# A nanobody against the E9imm peptide

## The starting design

The target is the E9imm peptide from Actinomycetes: MGAVEMTRAEAVALVQRIMEADYASDDEVDGWLDRLDRALACPSGYVSDLIFWPPERELSADEVVGQALAYRPIAL

The binder is a 125-residue nanobody: QVQLVESGGGSVQAGGSLRLSCAASGKTSNIVAMGWFRQAPGKEREGVAALNVYGGETYYADSVKGRFTVSLDNAKNTVYLQMNSLKPEDTALYYCAAEAYDDDDPIGIQKWDYWGQGTQVTVSA

Backbone model:
């Protein structure tokens, strides 16, 4: 993997840790959410909203990453 | 790895309708987008219609807006292209395509990684 690129598995694992409250502090989890938003090219807070305020139903970690990947418009 | 199989192509007269289907198999949970492309003889392949799997947002080429509708049946992992008011210029080999991310794929890159073999659509005047 490149120095700047997060893989799908890494993103899913990090989301899973956030969902399980597997972090030492609020600052640590804020850093992970920021990293996810940047890696997924999402606005600040987008991944956090999918995790904690899903619009329809609770999402799995895999679904959060998949939905975040779909944020970018499809170019035809 | 994902496999895509198109069906539903055929011949119709101008003004007619056809519905294409594309069944996805394999690691379909990794798919984030599905779409349709087409290539007429002597022309470059062009995007026709696409949707994202999670949000349902749809995208269309200007030449097909109002005539074509893309939709998804999640239970069957099948994307459809309903083609109405067909014109001779719609004649082409139509390909189903998918964007999917495997575990080791970097998430910052968008690419249509998987393609079907194509299904022919022929519209006669």
């Amino acid at each position: 993997m490149g120095a700047v690129e997060m893989t799908r598995a890494e993103a899913v694992a990090l989301v899973q840790r956030i969902m399980e409250a597997d972090y030492a502090s609020d600052d640590e989890v804020d850093g992970w959410l920021d990293r996810l938003d940047r890696a997924l090219a999402c606005p600040s807070g987008y991944v956090s909203d999918l995790i904690f305020w899903p619009p329809e139903r609770e999402l799995s970690a895999d679904e959060v990453v998949g939905q975040a990947l779909a944020y970018r418009p499809i170019a035809l | 790895q994902v496999q895509l199989v198109e069906s539903g192509g055929g011949s119709v007269q101008a003004g007619g309708s056809l519905r294409l289907s594309c069944a996805a198999s394999g690691k379909t949970s990794n798919i984030v987008a599905m779409g349709w492309f087409r290539q007429a003889p002597g022309k470059e392949r062009e995007g026709v219609a696409a949707l994202n799997v999670y949000g349902g947002e749809t995208y269309y080429a200007d030449s097909v807006k109002g005539r074509f509708t893309v939709s998804l049946d999640n239970a069957k992992n099948t994307v459809y292209l309903q083609m109405n008011s067909l014109k001779p210029e719609d004649t082409a080999l139509y390909y189903c395509a998918a964007e999917a991310y495997d575990d080791d794929d970097p998430i910052g890159i968008q690419k249509w990684d998987y393609w079907g073999q194509g299904t022919q659509v022929t519209v006669s005047a």

Numbering is sequential along each chain, with no antibody scheme. All structures are computed, and every gain or loss in binding is a prediction rather than a measurement.

The nanobody's CDR3 runs along target Glu5 to Ala9, making backbone hydrogen bonds, and its Ile107 sits among target Met6, Arg8, Ala39, Leu40 and Leu69. CDR1 reaches target Arg8 and Leu69, while CDR2 covers target Gly66 to Ile74. This design is the first lead. Mutations are always in the binder, and the residues they touch belong to the target.

## CDR2 and the tip of CDR3

The first candidate has valine in place of Tyr54, glutamate in place of Tyr59 and valine in place of Ile107. Tyr54 lies on Gly66 and Gln67, Tyr59 on Pro73 and Ile74, and Ile107 in its pocket. The set is predicted to weaken binding. Glu59 meets Ile74 and Leu76, but Val54 finds no stable partner and Val107 only grazes Leu69, so lost packing is a plausible cause.

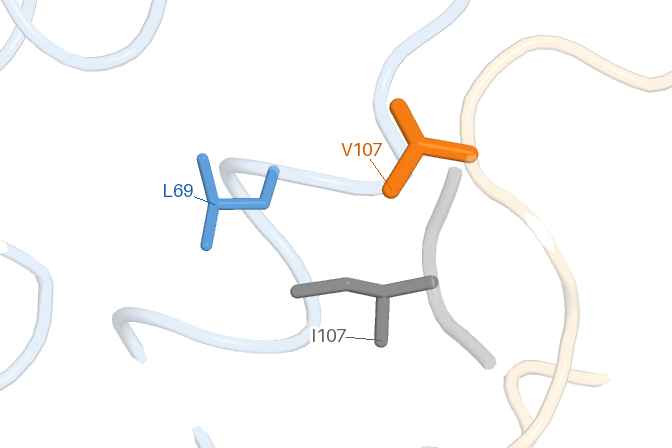
Valine in place of Ile107 near target Leu69, with the old binder laid onto the new pose (old side chain gray, new orange, target blue). Only one of the repeated predictions is pictured each time, with dashes for its possible hydrogen bonds; the text goes by what most predictions agree on, which may be fewer bonds.

Valine in place of the pocket residue Ile107 now comes with arginine in place of Gln110, which brushes Arg72 and Pro73. The predicted effect is neutral. Val107 keeps isoleucine's contacts, suggesting that the shorter side chain can fit. Arg110 rests against Arg72, a like charge.

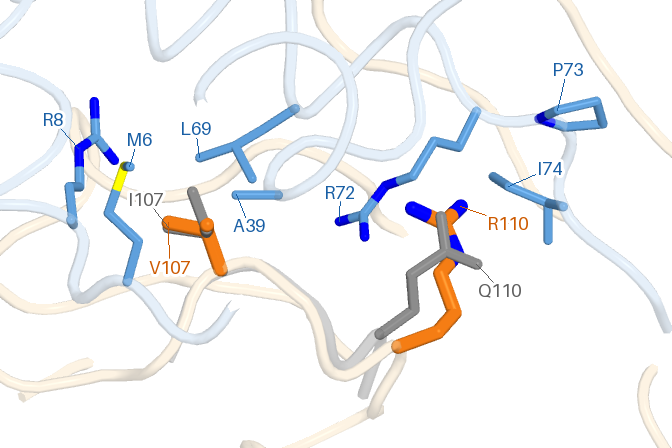
Valine in place of Ile107 and arginine in place of Gln110, with target Met6, Arg8, Leu69 and Arg72.

Histidine in place of Val32, which touches Leu69, is paired with methionine in place of Tyr59, over Pro73 and Ile74. Binding is predicted to weaken. His32 adds Ala70, but Met59 touches only Leu76, and binder Ala33 and Trp112 also leave Ile74. Uncovering that hydrophobic side chain may be the cost.

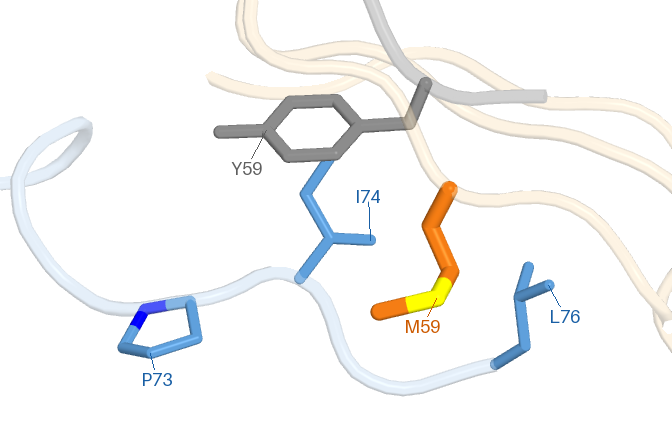
Methionine in place of Tyr59, with target Pro73, Ile74 and Leu76.

Next, aspartate in place of Pro106, which leans on Glu5, accompanies valine in place of Ile107 in the pocket. The predicted effect is positive. Val107 preserves the pocket contacts and backbone bonds, while Asp106 lies near the like-charged Glu5. The contacts do not explain the gain, though removing proline could let the loop relax. This becomes the current lead.

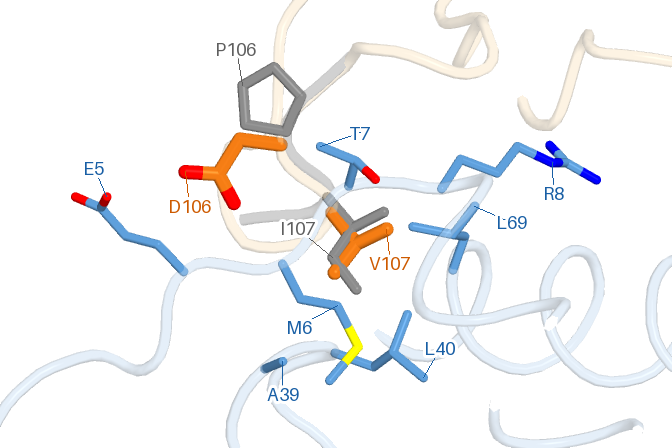
Aspartate in place of Pro106 and valine in place of Ile107, with target Glu5, Met6, Ala39 and Leu40.

## Around target Arg8, Arg72 and Ile74

This candidate carries leucine in place of Tyr54, glutamate in place of Tyr101 and tryptophan in place of Asp105. Tyr54 covers Gly66, Gln67 and Ala70. Tyr101 contacts Arg8, Leu69 and Arg72, and Asp105 pairs its backbone with that of Arg8. Together they are predicted to weaken binding greatly. No reliable pose emerges, so the cause is unresolved, although a charge beside hydrophobic Leu69 could contribute.

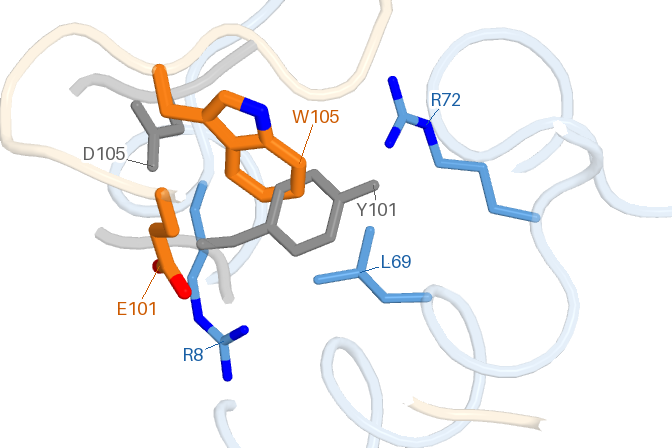
Glutamate in place of Tyr101 and tryptophan in place of Asp105, with target Arg8, Leu69 and Arg72.

Tryptophan goes in place of both Ala50, which touches Ile74, and Tyr59, which spans Pro73, Ile74 and Leu76. The predicted effect is negative. Trp50 leaves Ile74 and only skims Ala70 and Arg72, while Trp59 retains Ile74 alone. The paired rings may be too bulky to settle here.

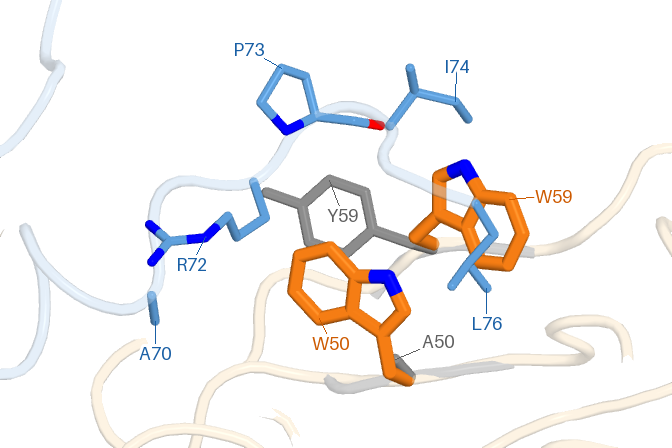
Tryptophan in place of Ala50 and Tyr59, with target Ala70, Arg72, Ile74 and Leu76 and the old binder laid onto the new pose.

Glutamate in place of Tyr59 returns, alongside valine in place of Tyr101 and arginine in place of Gln110. The old residues touch Pro73, Ile74 and Leu76; Arg8, Leu69 and Arg72; and Arg72, respectively. This combination is predicted to strengthen binding. Glu59 keeps Ile74 and Leu76, and Val101 keeps Arg8 and Leu69. Arg110 now hydrogen-bonds to the backbone of Leu69 and Arg72, and binder Trp112 to that of Ala75. Removing the ring at 101 may give arginine room to reach these carbonyls. All three mutations enter the current lead.

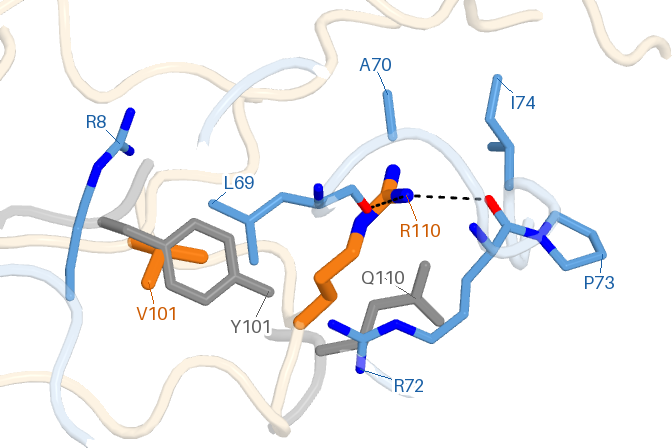
Valine in place of Tyr101 and arginine in place of Gln110, with target Arg8, Leu69 and Arg72.

The next candidate has serine in place of Asn30, leucine in place of Asn52 and alanine in place of Val107. Asn30 hydrogen-bonds with Arg8, Asn52 bonds to the Ala70 backbone and touches Ile74, and Val107 fills the pocket. The predicted effect is strongly negative, with no dependable pose. Leucine cannot make asparagine's side-chain bond and alanine would fill less space; either could matter.

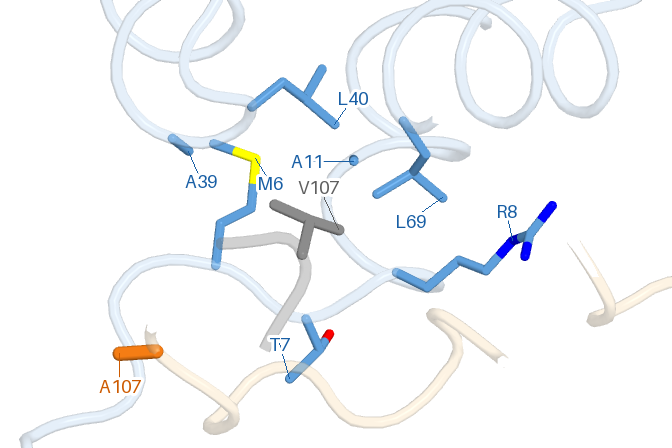
Alanine in place of Val107, laid onto the earlier pose, with target Met6, Ala39 and Leu40.

## CDR3 along target Glu5 to Ala9

Glutamate in place of Asp105, whose backbone bonds to Arg8, is tested with asparagine in place of Asp113, which has no lasting target contact. The pair is predicted to strengthen binding. Glu105 keeps the backbone bond, Asn113 stays clear of the target, and binder Asn30 gains packing against Arg8. These small shifts offer no clear explanation. Both mutations join the current lead.

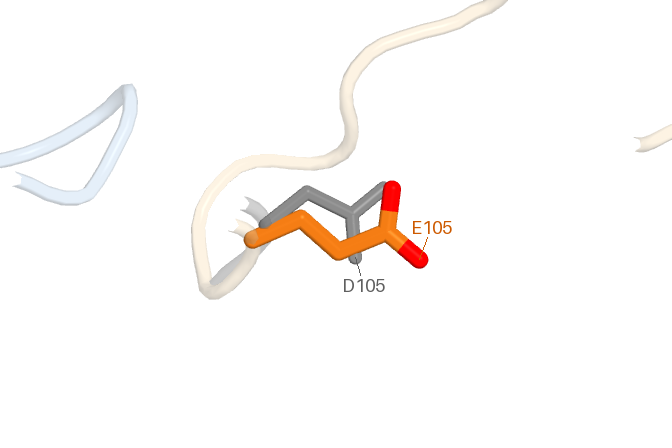
Glutamate in place of Asp105, with no target residue close enough to draw.

Phenylalanine is put in place of both Ser29, lightly touching Arg8 and Asp62, and Asp103, backbone-bonded to Arg8 and Ala9. Binding is predicted to weaken sharply, and the model cannot place the binder with confidence. A ring at either site might crowd the start of the Arg8 helix.

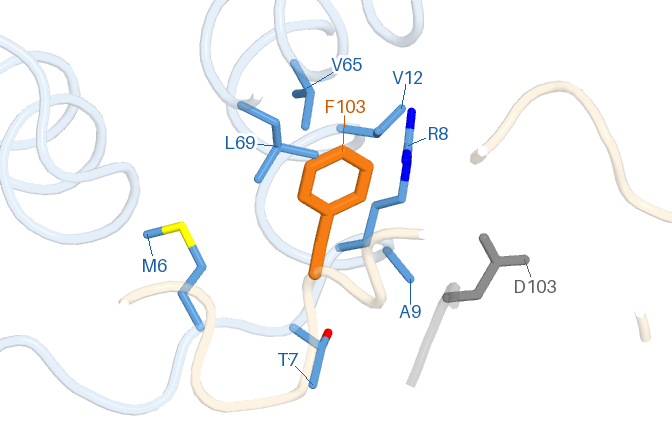
Phenylalanine in place of Asp103, laid onto the earlier pose, with target Thr7, Arg8 and Ala9.

Serine then stands in place of both Glu105, backbone-bonded to Arg8, and Asp106, resting on Glu5. Predicted binding is essentially unchanged, and the lead stays. Ser105 retains the bond, while Ser106 only brushes Met6 and Thr7. Neither acidic side chain appears essential.

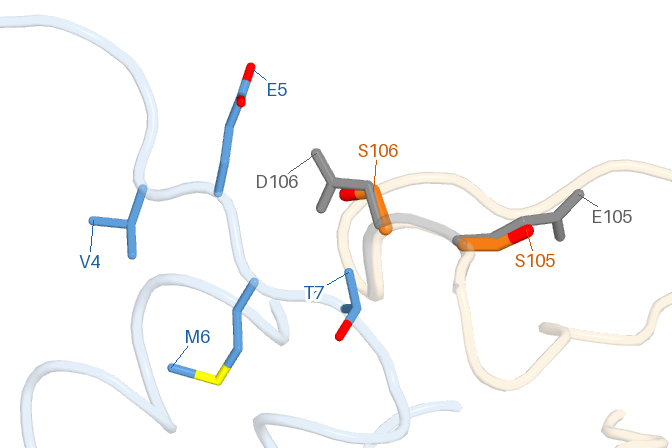
Serine in place of Glu105 and Asp106, with target Glu5, Met6 and Thr7.

## The edge of CDR2, with CDR3

Methionine in place of Leu51 comes with serine in place of Thr58; both old residues just graze Ile74. The predicted effect is neutral. The replacements are equally peripheral, which probably explains the tolerance.

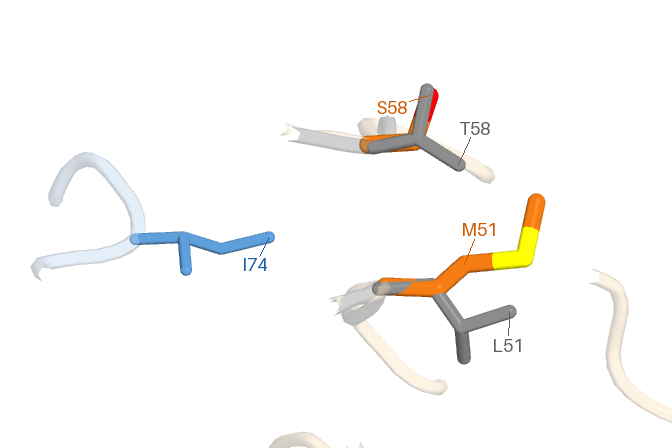
Methionine in place of Leu51 and serine in place of Thr58, with target Ile74.

Another candidate has arginine in place of the peripheral Leu51, glutamine in place of Asn52, which bonds to Ala70, and tyrosine in place of Asp103, which bonds to Arg8 and Ala9. It is predicted to weaken binding severely and yields no trustworthy pose. Changes at 52 and 103 again accompany a large loss, though neither is isolated.

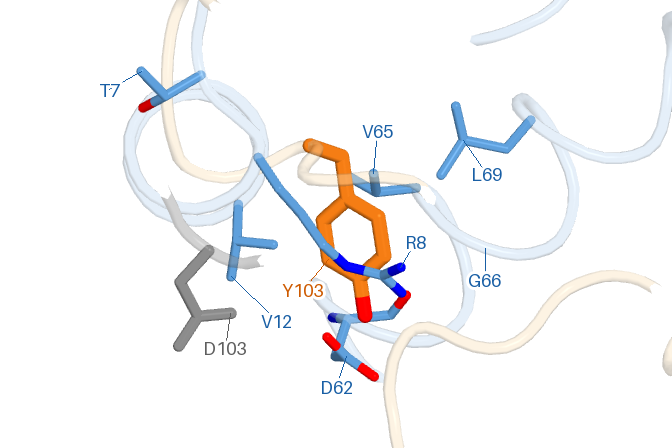
Tyrosine in place of Asp103, laid onto the earlier pose, with target Thr7, Arg8 and Asp62.

## The target's Met6 pocket and its rim

Aspartate in place of Glu105, glycine in place of Val107 and threonine in place of Trp112 alter residues that contact Arg8, the pocket and the Ala75 backbone, respectively. The predicted effect is strongly negative, and no firm pose is found. Earlier leads had Asp105, so an emptied pocket or the missing tryptophan is the likelier cause.

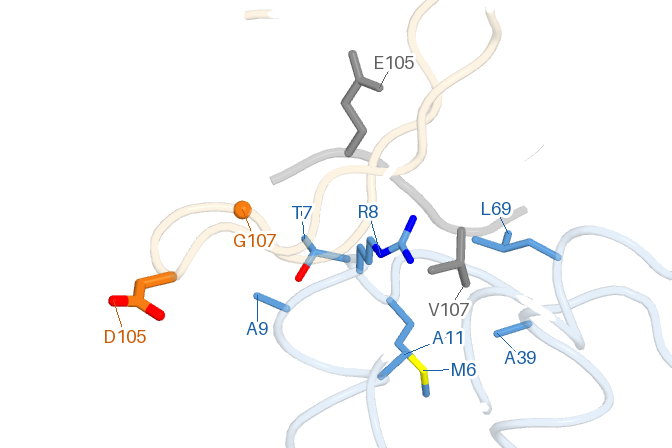
Glycine in place of Val107 and aspartate in place of Glu105, laid onto the earlier pose, with target Met6, Arg8 and Ala39.

Tryptophan in place of Val101, which contacts Arg8 and Leu69, is combined with isoleucine in place of the pocket's Val107. A large weakening of binding is predicted. Ile107 makes its original contacts. Trp101 lies against Arg8 and Leu69 but loses the backbone bond to Arg8, and binder Arg110 loses its bond to Leu69. This fits the idea that a ring at 101 hinders Arg110.

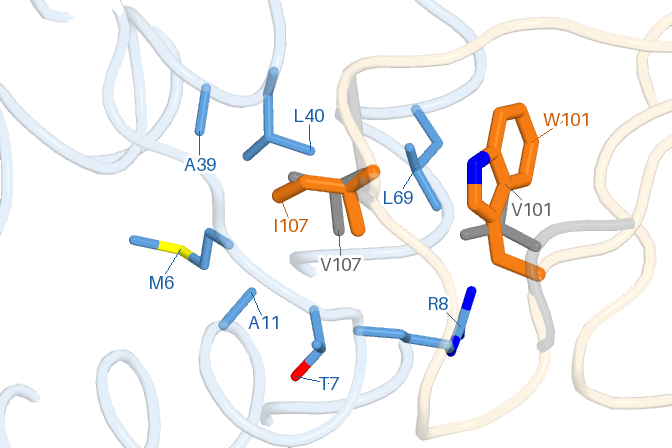
Tryptophan in place of Val101 and isoleucine in place of Val107, with target Met6, Arg8 and Leu69.

Glutamate in place of Asp103, tyrosine in place of Asp104 and arginine in place of Asp106 come together. Asp103 bonds to Arg8 and Ala9, Asp104 skims Thr7, and Asp106 touches Glu5. The predicted effect is markedly negative. Arg106 forms a salt bridge with Glu5 and Tyr104 remains marginal, but Glu103 loses the backbone bond to Arg8. Backbone alignment may matter more here than an added charge pair.

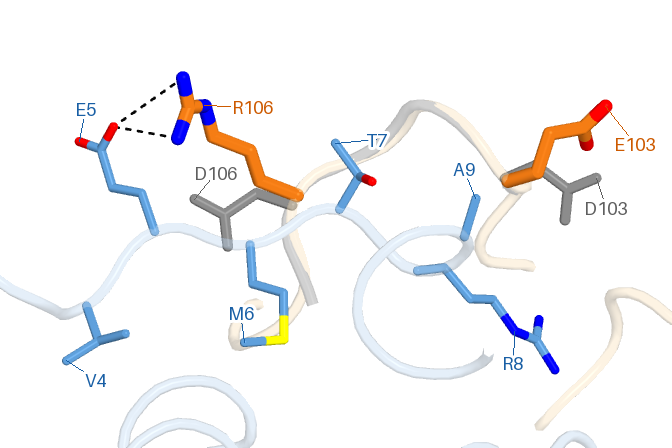
Glutamate in place of Asp103 and arginine in place of Asp106, with target Glu5, Arg8 and Ala9.

Phenylalanine in place of Glu59, on Ile74 and Leu76, is paired with aspartate in place of Val107 in the pocket. Binding is predicted to weaken greatly, leaving no credible pose. Since earlier leads had an aromatic residue at 59, burying a charge among Met6, Ala39 and Leu40 is the more probable cause.

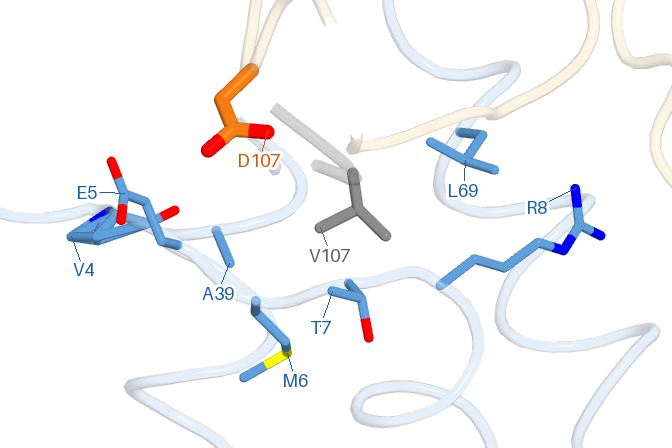
Aspartate in place of Val107, laid onto the earlier pose, with target Met6, Ala39 and Leu69.

## What this target wants

The best design is the current lead, with Glu59, Val101, Glu105, Asp106, Val107, Arg110 and Asn113. It has a confidently modelled interface and is predicted to bind far more strongly than the start.

Its sequence is: QVQLVESGGGSVQAGGSLRLSCAASGKTSNIVAMGWFRQAPGKEREGVAALNVYGGETEYADSVKGRFTVSLDNAKNTVYLQMNSLKPEDTALYYCAAEAVDDDEDVGIRKWNYWGQGTQVTVSA

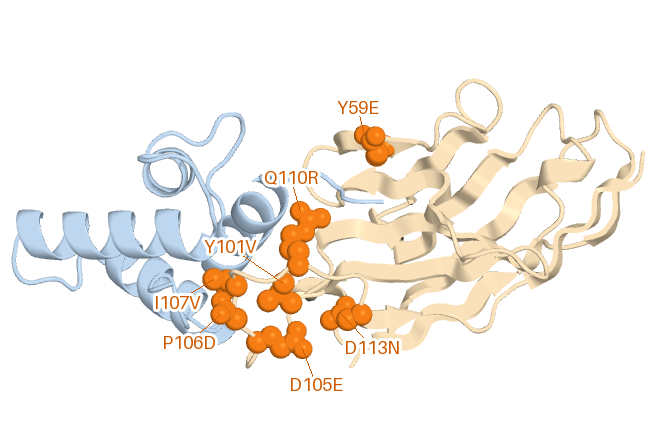
The final complex, with the target pale blue, the binder pale orange and side chains that differ from the start as orange spheres.

The predictions favor a branched hydrophobic residue at binder position 107, filling the pocket of target Met6, Ala39 and Leu40, with CDR3 backbone bonds to target Met6, Arg8 and Ala9 intact. They favor keeping Asp103, and pairing a compact Val101 with an Arg110 that reaches the backbone of target Leu69 and Arg72. Binder Ala50, Asn52, Tyr54 and Glu59 cover the target from Gly66 to Leu76, and Trp112 bonds to target Ala75. Binder positions 105 and 106 accept serine, and 51 and 58 take conservative changes.

Predicted losses accompany tiny or charged residues at 107, tryptophan at 50 or 101, larger residues at 103, and replacement of Asn52 or Tyr54. Every candidate combines mutations, so these single-position preferences remain inferences.